User: How can a nanobody grip a site where hydrophobic strand residues lie between a polar helix and a run of positive charges? The target is the KH-like domain of GTPase Der from Thermodesulfovibrio yellowstonii.

Target: KRVSTSELNRLFSEKLKDVIMSSHGKELKFYYITQVNVAPPTFVVFVNDQSAVKQHHIKFIEKLLRETFHFKFSPINIKIKQRK

Starting nanobody: QVQLQESGGGLVQAGGSLRLSCAASGTTATILMMGWYRQAPGKEREFVAAIARDGYPMYADSVKGRFTISRDNAKNTVYLQMNSLKPEDTAVYYCAVDTYDVRTDELDDYWGQGTQVTVSS

Backbone model:
């Protein structure tokens, strides 16, 4: 199953806009998300600071993708890429 | 290895326009995002614009409405049309390209050498 970059980023702006977390006084920003593989479904999330990404951020994104796009019971692979 | 060929920088008056180009070659990996970052003297590098393989564009707030990003997937080339330029747009602009190799599950990024954009008042 493939989800367009447009759909993914619309979801992110609606659901993650208010989940910006401080990490040691720095704001964690999610720039965008795109799907890079379908077997298994693999997503790359681009952020400002990879070291600020915690496990609960990844779990939140995973849950959001499973619920929104019906990936229940599928392994989902989420990769974090930093853009400085 | 990925090779990036940048062009289009220069000196312009405020209110003017420039068009940047960056062509990527030398890879069989999927080219995901192509885009531009910039760095002014004494400042950290900042995001300007990026465009996904399917044509979805993203812009920093400071350039929305003035800059337009596009890409030609047949040529693996990204373009940044910069209109209504301001002195604060003065910076070295770096092309950035992300790749994903589905065979190895590896993400990589590649950066151009940078091109100077100078906007005089």
């Amino acid at each position: 199953k493939r989800v367009s970059t447009s759909e993914l980023n619309r979801l992110f702006s609606e659901k993650l806009k208010d989940v910006i977390m401080s990490s040691h006084g720095k704001e964690l920003k999610f720039y965008y998300i795109t799907q890079v593989n379908v077997a298994p479904p693999t997503f790359v999330v681009f952020v400002n600071d990879q070291s600020a990404v915690k496990q609960h951020h990844i779990k939140f994104i995973e849950k959001l993708l499973r619920e929104t796009f019906h990936f229940k019971f599928s392994p989902i692979n989420i990769k974090i890429k930093q853009r400085k | 290895q990925v090779q990036l060929q940048e062009s289009g920088g220069g000196l312009v008056q405020a209110g003017g326009s420039l068009r940047l180009s960056c062509a990527a070659s030398g890879t069989t990996a999927t080219i995901l995002m192509m885009g531009w970052y910039r760095q002014a003297p004494g400042k950290e590098r900042e995001f300007v614009a990026a465009i996904a393989r399917d044509g979805y564009p993203m812009y920093a707030d400071s350039v929305k409405g003035r800059f337009t990003i596009s890409r030609d997937n047949a040529k693996n080339t990204v373009y940044l049309q910069m209109n209504s330029l301001k002195p604060e747009d003065t910076a070295v602009y770096y092309c950035a390209v992300d790749t994903y190799d589905v065979r190895t599950d590896e993400l990589d990024d590649y950066w151009g050498q940078g091109t100077q954009v100078t906007v005089s008042s």

Expert: It has to cover the nonpolar surface while giving the polar groups partners. All structures and binding effects here are inferred by computation, not observed. Numbering runs sequentially along each chain, without an antibody scheme, and residues are the nanobody's unless marked as the target's.

User: What does M33L/Y56R/D108N do in the first round?

Expert: Predicted binding is stronger, making this the current lead. In CDR1, L33 keeps methionine's contacts with target Y32 and F46. In CDR2, R56 retains target N9 but trades target T5 and S6 for target Y32, while D54 loses its hydrogen bonds to target T5. In CDR3, N108 gives up a marginal contact. No substitution can be credited individually.

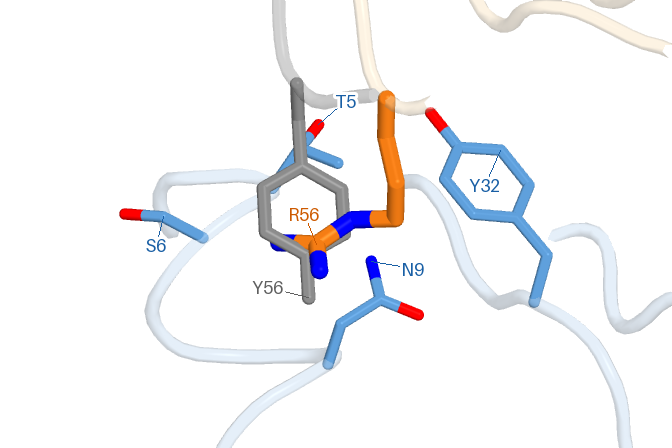
Y56R beside target T5, S6, N9 and Y32, with the old side chain gray, the new one orange and target residues blue. Only one of the repeated predictions is pictured each time, with dashes for its possible hydrogen bonds; some don't hold up in repeat predictions, and the text doesn't count them.

User: And L32Y/Y100F?

Expert: The pair is predicted to improve binding and is carried forward. In CDR1, Y32 keeps leucine's contacts with target V36, V44 and F46 and adds target T34. In CDR3, F100 still meets target V36 and K79 and adds target N37. D54's hydrogen bonds also return. A broad ring at 32 may cover the strands better, though both substitutions could contribute.

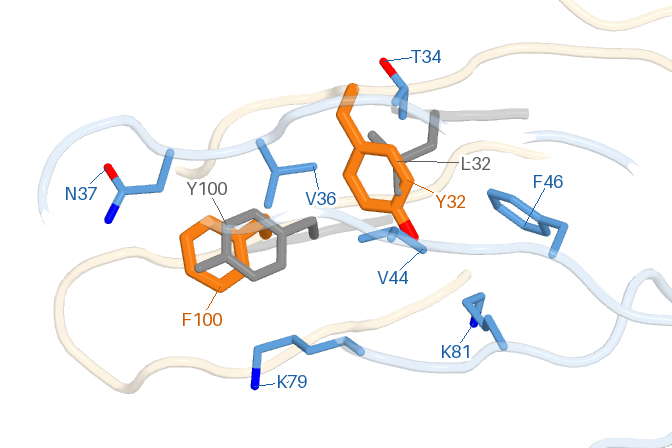
L32Y/Y100F with target T34, V36, N37, V44, F46, K79 and K81.

User: What about the reversal R56Y?

Expert: It gives a better predicted binder, now the current lead. Both side chains lie against target T5, S6 and N9, and a backbone hydrogen bond to target Y32 is lost. The rigid ring may suit this helix better than flexible arginine, and it removes positive charge near a basic target.

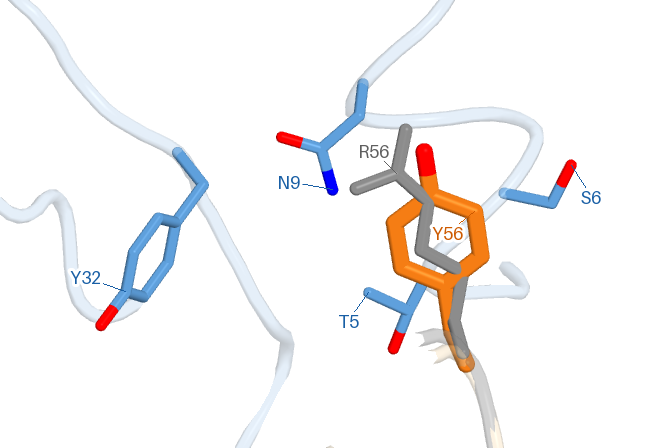
R56Y with target T5, S6, N9 and Y32.

User: How does Y32L/Y56R fare?

Expert: Predicted binding is much weaker, so the current lead stands. L32 no longer reaches target T34, R56 leaves target T5 and S6, and D54 loses its hydrogen bonds. The drop exceeds the preceding gain at 56, suggesting that tyrosine at 32 matters too.

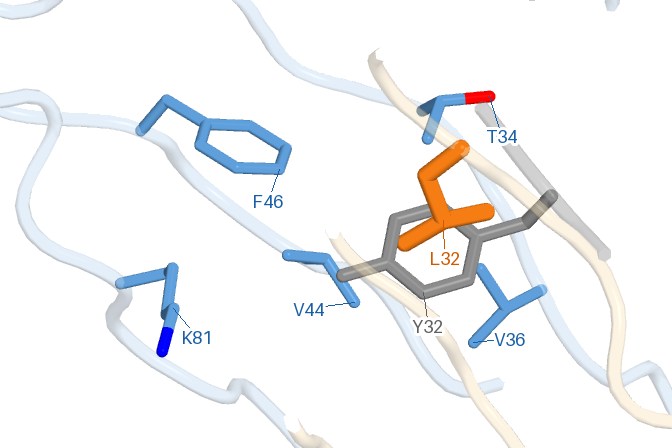
Y32L with target T34, V36, V44, F46 and K81.

User: What does A52S do?

Expert: Predicted binding is essentially unchanged, and the substitution is not kept. This CDR2 position rests against target T5 either way, and the hydroxyl brings no evident benefit.

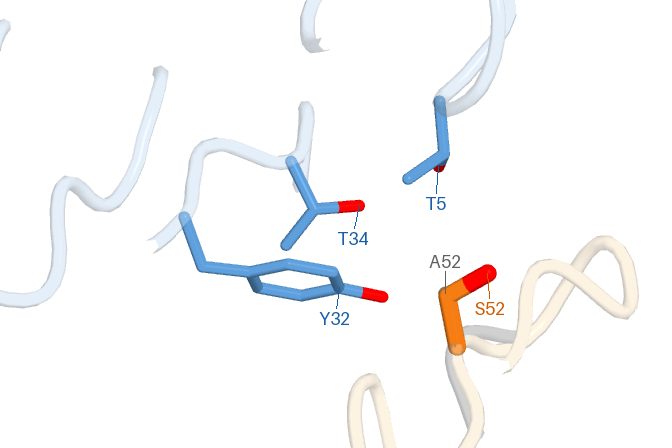
A52S with target T5, Y32 and T34.

User: And V102A?

Expert: The predicted effect is neutral, so valine stays. Either residue only grazes target N37 from CDR3, leaving little contact to lose.

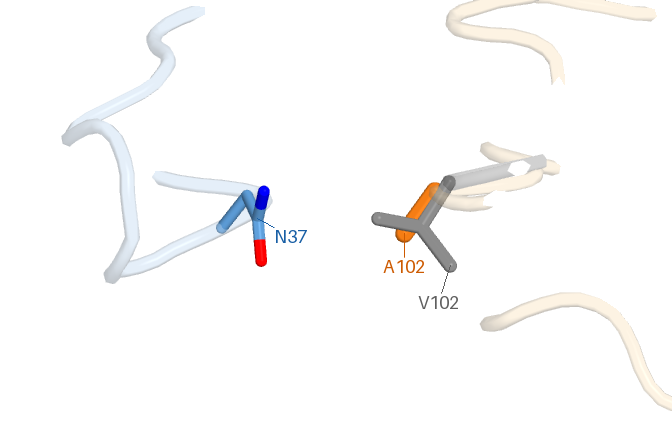
V102A with target N37.

User: What about T28S/V102A?

Expert: Predicted binding holds level, and neither is adopted. Position 28 in CDR1 has no lasting contact before or after, and 102 remains peripheral.

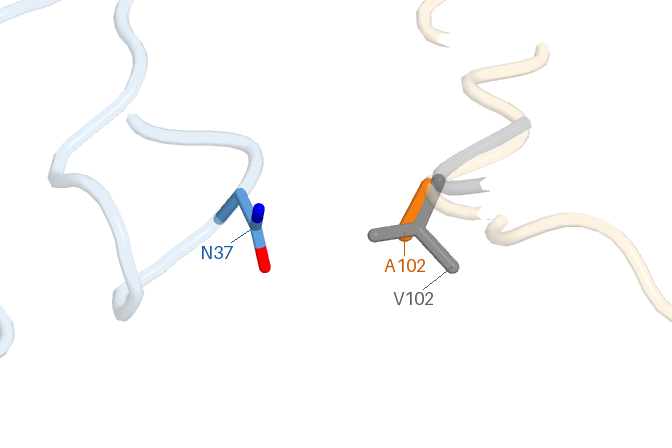
V102A beside target N37.

User: How about T28S/A52S/P57T?

Expert: This is a comparable predicted binder, so the current lead remains. Positions 28 and 57, the latter in CDR2, stay off the interface, while S52 keeps alanine's contact with target T5. Framework Y37 gains a hydrogen bond to target R83 without apparent advantage.

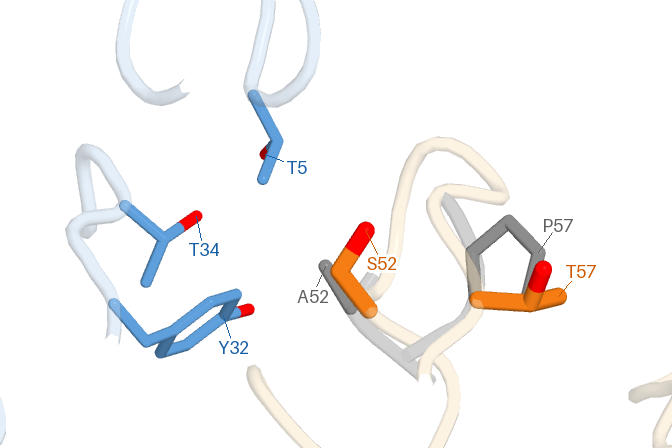
A52S/P57T with target T5, Y32 and T34.

User: What happens with D98M?

Expert: Predicted binding is about the same, and aspartate stays. This CDR3 position exchanges a salt bridge with target K81 for packing against target V44 and K81. Meanwhile Y32 leaves target T34, V44 and F46 and hydrogen-bonds to the backbone of target V36. The gains and losses may cancel.

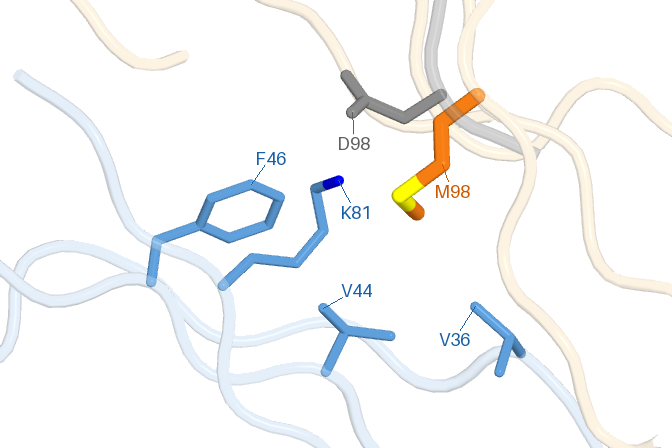
D98M with target V36, V44, F46 and K81.

User: And T28S/P57T?

Expert: The predicted effect is negligible, and the pair is set aside. Neither position engages the target with either side chain, although contacts elsewhere shift around target R83 and K84.

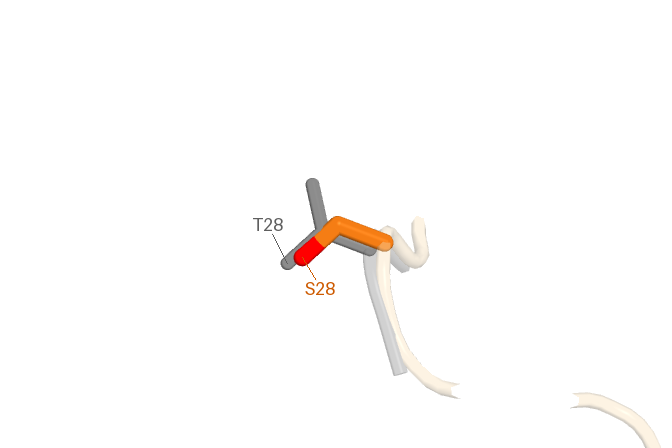
T28S, with no target residue near enough to draw.

User: What does Y32T/D98T do?

Expert: It is predicted to impair binding and is dropped. Of tyrosine's partners, the short T32 retains only target V36, while neutral T98 cannot form the salt bridge with target K81. Unlike methionine at 98, threonine adds no substantial packing, which may leave these losses uncompensated.

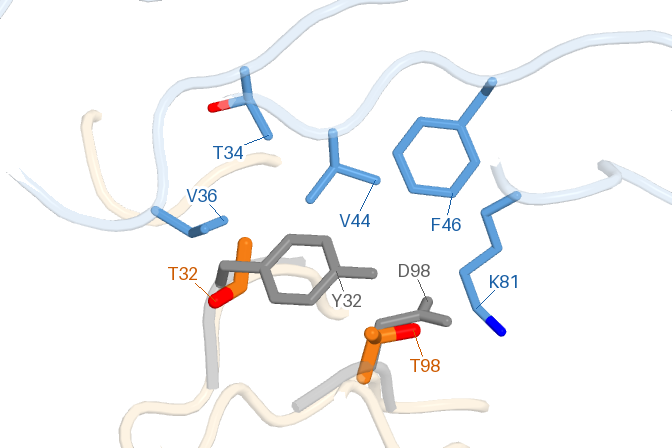
Y32T/D98T with target T34, V36, V44, F46 and K81.

User: How does A50M/D54E/V102L fare?

Expert: It is a poorer predicted binder and is not kept. M50 in CDR2 and L102 turn glancing contacts into packing against target Y32 and N37, respectively, and E54 preserves the hydrogen bonds to target T5. However, framework Y37 and F47 lose target K84 and R83, and F100 loses target T42. The extra bulk may shift the fit, but no single cause is isolated.

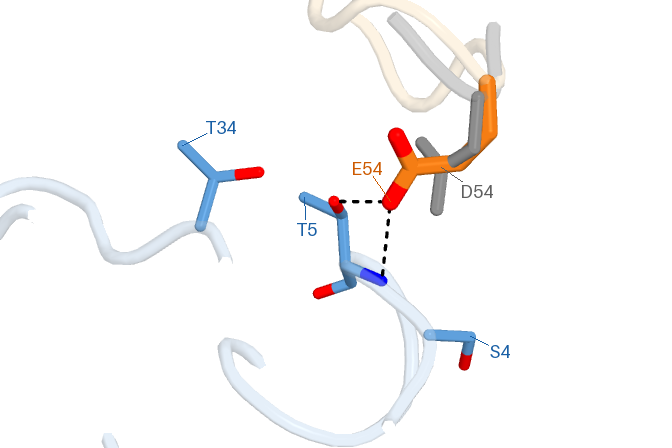
D54E with target S4, T5 and T34.

User: What about Y32L/L33M?

Expert: The predicted effect is strongly negative, so both are discarded. M33 touches target Y32 and F46 just as leucine does, but L32 holds only target V36, losing target T34, V44 and F46. Reduced coverage of the strands is the likelier explanation.

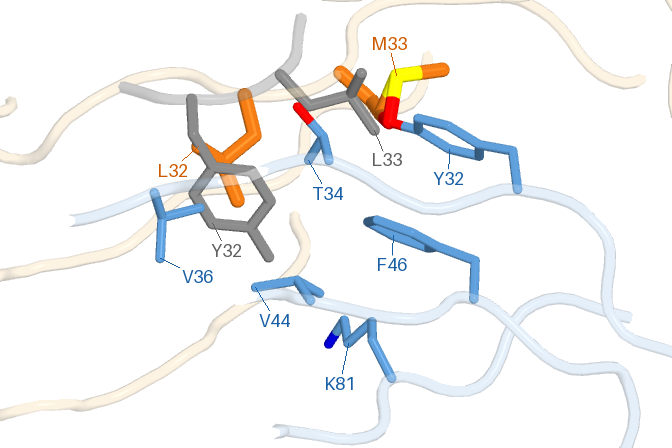
Y32L/L33M with target Y32, T34, V36, V44, F46 and K81.

User: And Y32L/P57A/F100Y?

Expert: This is predicted to diminish binding sharply, leaving the current lead in place. L32 again keeps only target V36, Y100 loses target N37 and T42, and position 57 remains out of contact. D98's salt bridge also disappears. The added hydroxyl at 100 may fit poorly, but its effect cannot be separated from Y32L.

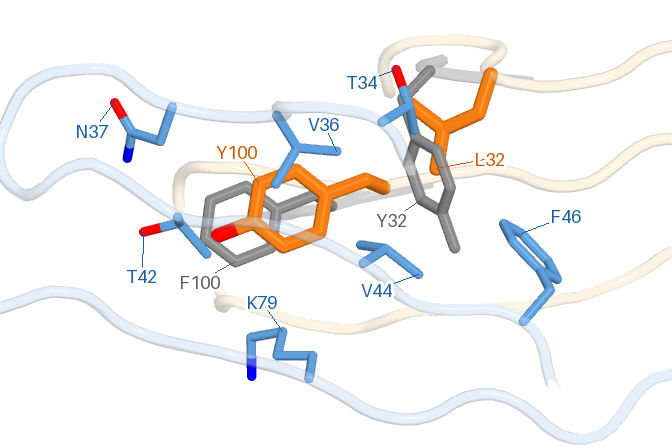
Y32L/F100Y with target T34, V36, N37, T42, V44, F46 and K79.

User: What does Y32L/Y56I/F100Y give?

Expert: Predicted binding is far weaker, and none is retained. L32 loses only target T34 this time, but Y100 again loses target N37 and T42, and I56 merely brushes the helix that tyrosine covers. Every round containing Y32L falls steeply, which implicates it, although it never appears alone.

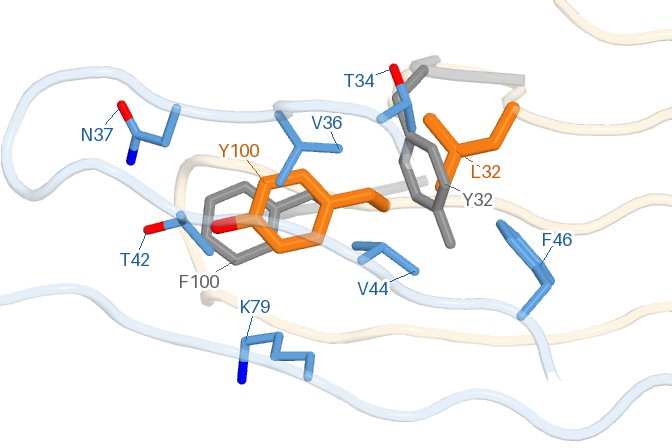
Y32L/F100Y beside target T34, V36, N37, T42, V44, F46 and K79.

User: And A52S/V102A?

Expert: Predicted binding scarcely moves, so the current lead stays. S52 adds a hydrogen bond to target T5, and A102 skims target N37 as valine does. The new bond may only repay the cost of taking the hydroxyl out of water.

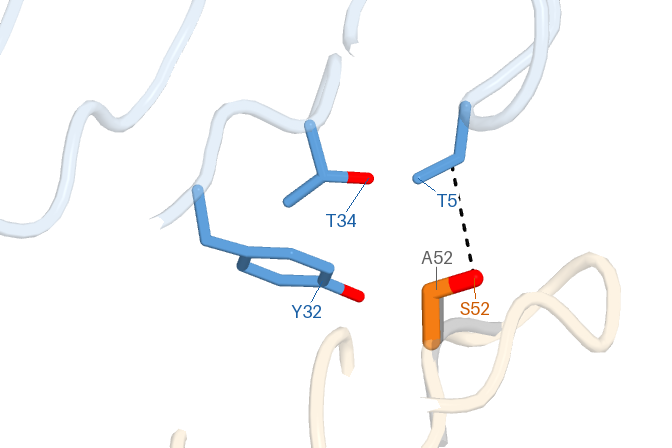
A52S beside target T5, Y32 and T34.

User: Which design comes out best, and what does this target want?

Expert: The third round's design, carrying L32Y/M33L/Y100F/D108N, is a far better predicted binder than the start, with moderate confidence in its modelled interface.

Final nanobody: QVQLQESGGGLVQAGGSLRLSCAASGTTATIYLMGWYRQAPGKEREFVAAIARDGYPMYADSVKGRFTISRDNAKNTVYLQMNSLKPEDTAVYYCAVDTFDVRTDELNDYWGQGTQVTVSS

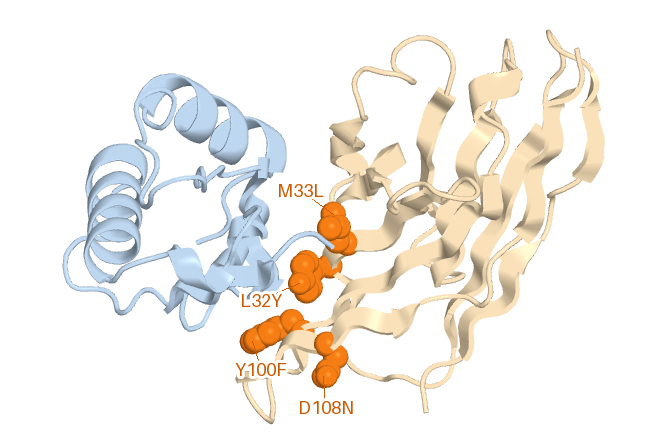
The final complex, with the target pale blue, the binder pale orange and side chains differing from the start as orange spheres.

The predictions favor tyrosine at 32 across target T34, V36, V44 and F46, and tyrosine at 56 against the helix. The favored design also places nonpolar L33 against target Y32 and F46, and F100 against target V36, N37, T42 and K79, though neither is tested alone.

Around these, D54 hydrogen-bonds to target T5, acidic D105 pairs with target K79, and D98 and D109 pair with target K81, although methionine is tolerated at 98. Nonpolar L107 covers target V44, and framework aromatics meet target R83.

The small substitutions tried at 28, 52, 57 and 102 offer no predicted gain. The predictions argue against leucine or threonine at 32, arginine at 56, and enlarging 50, 54 and 102 together.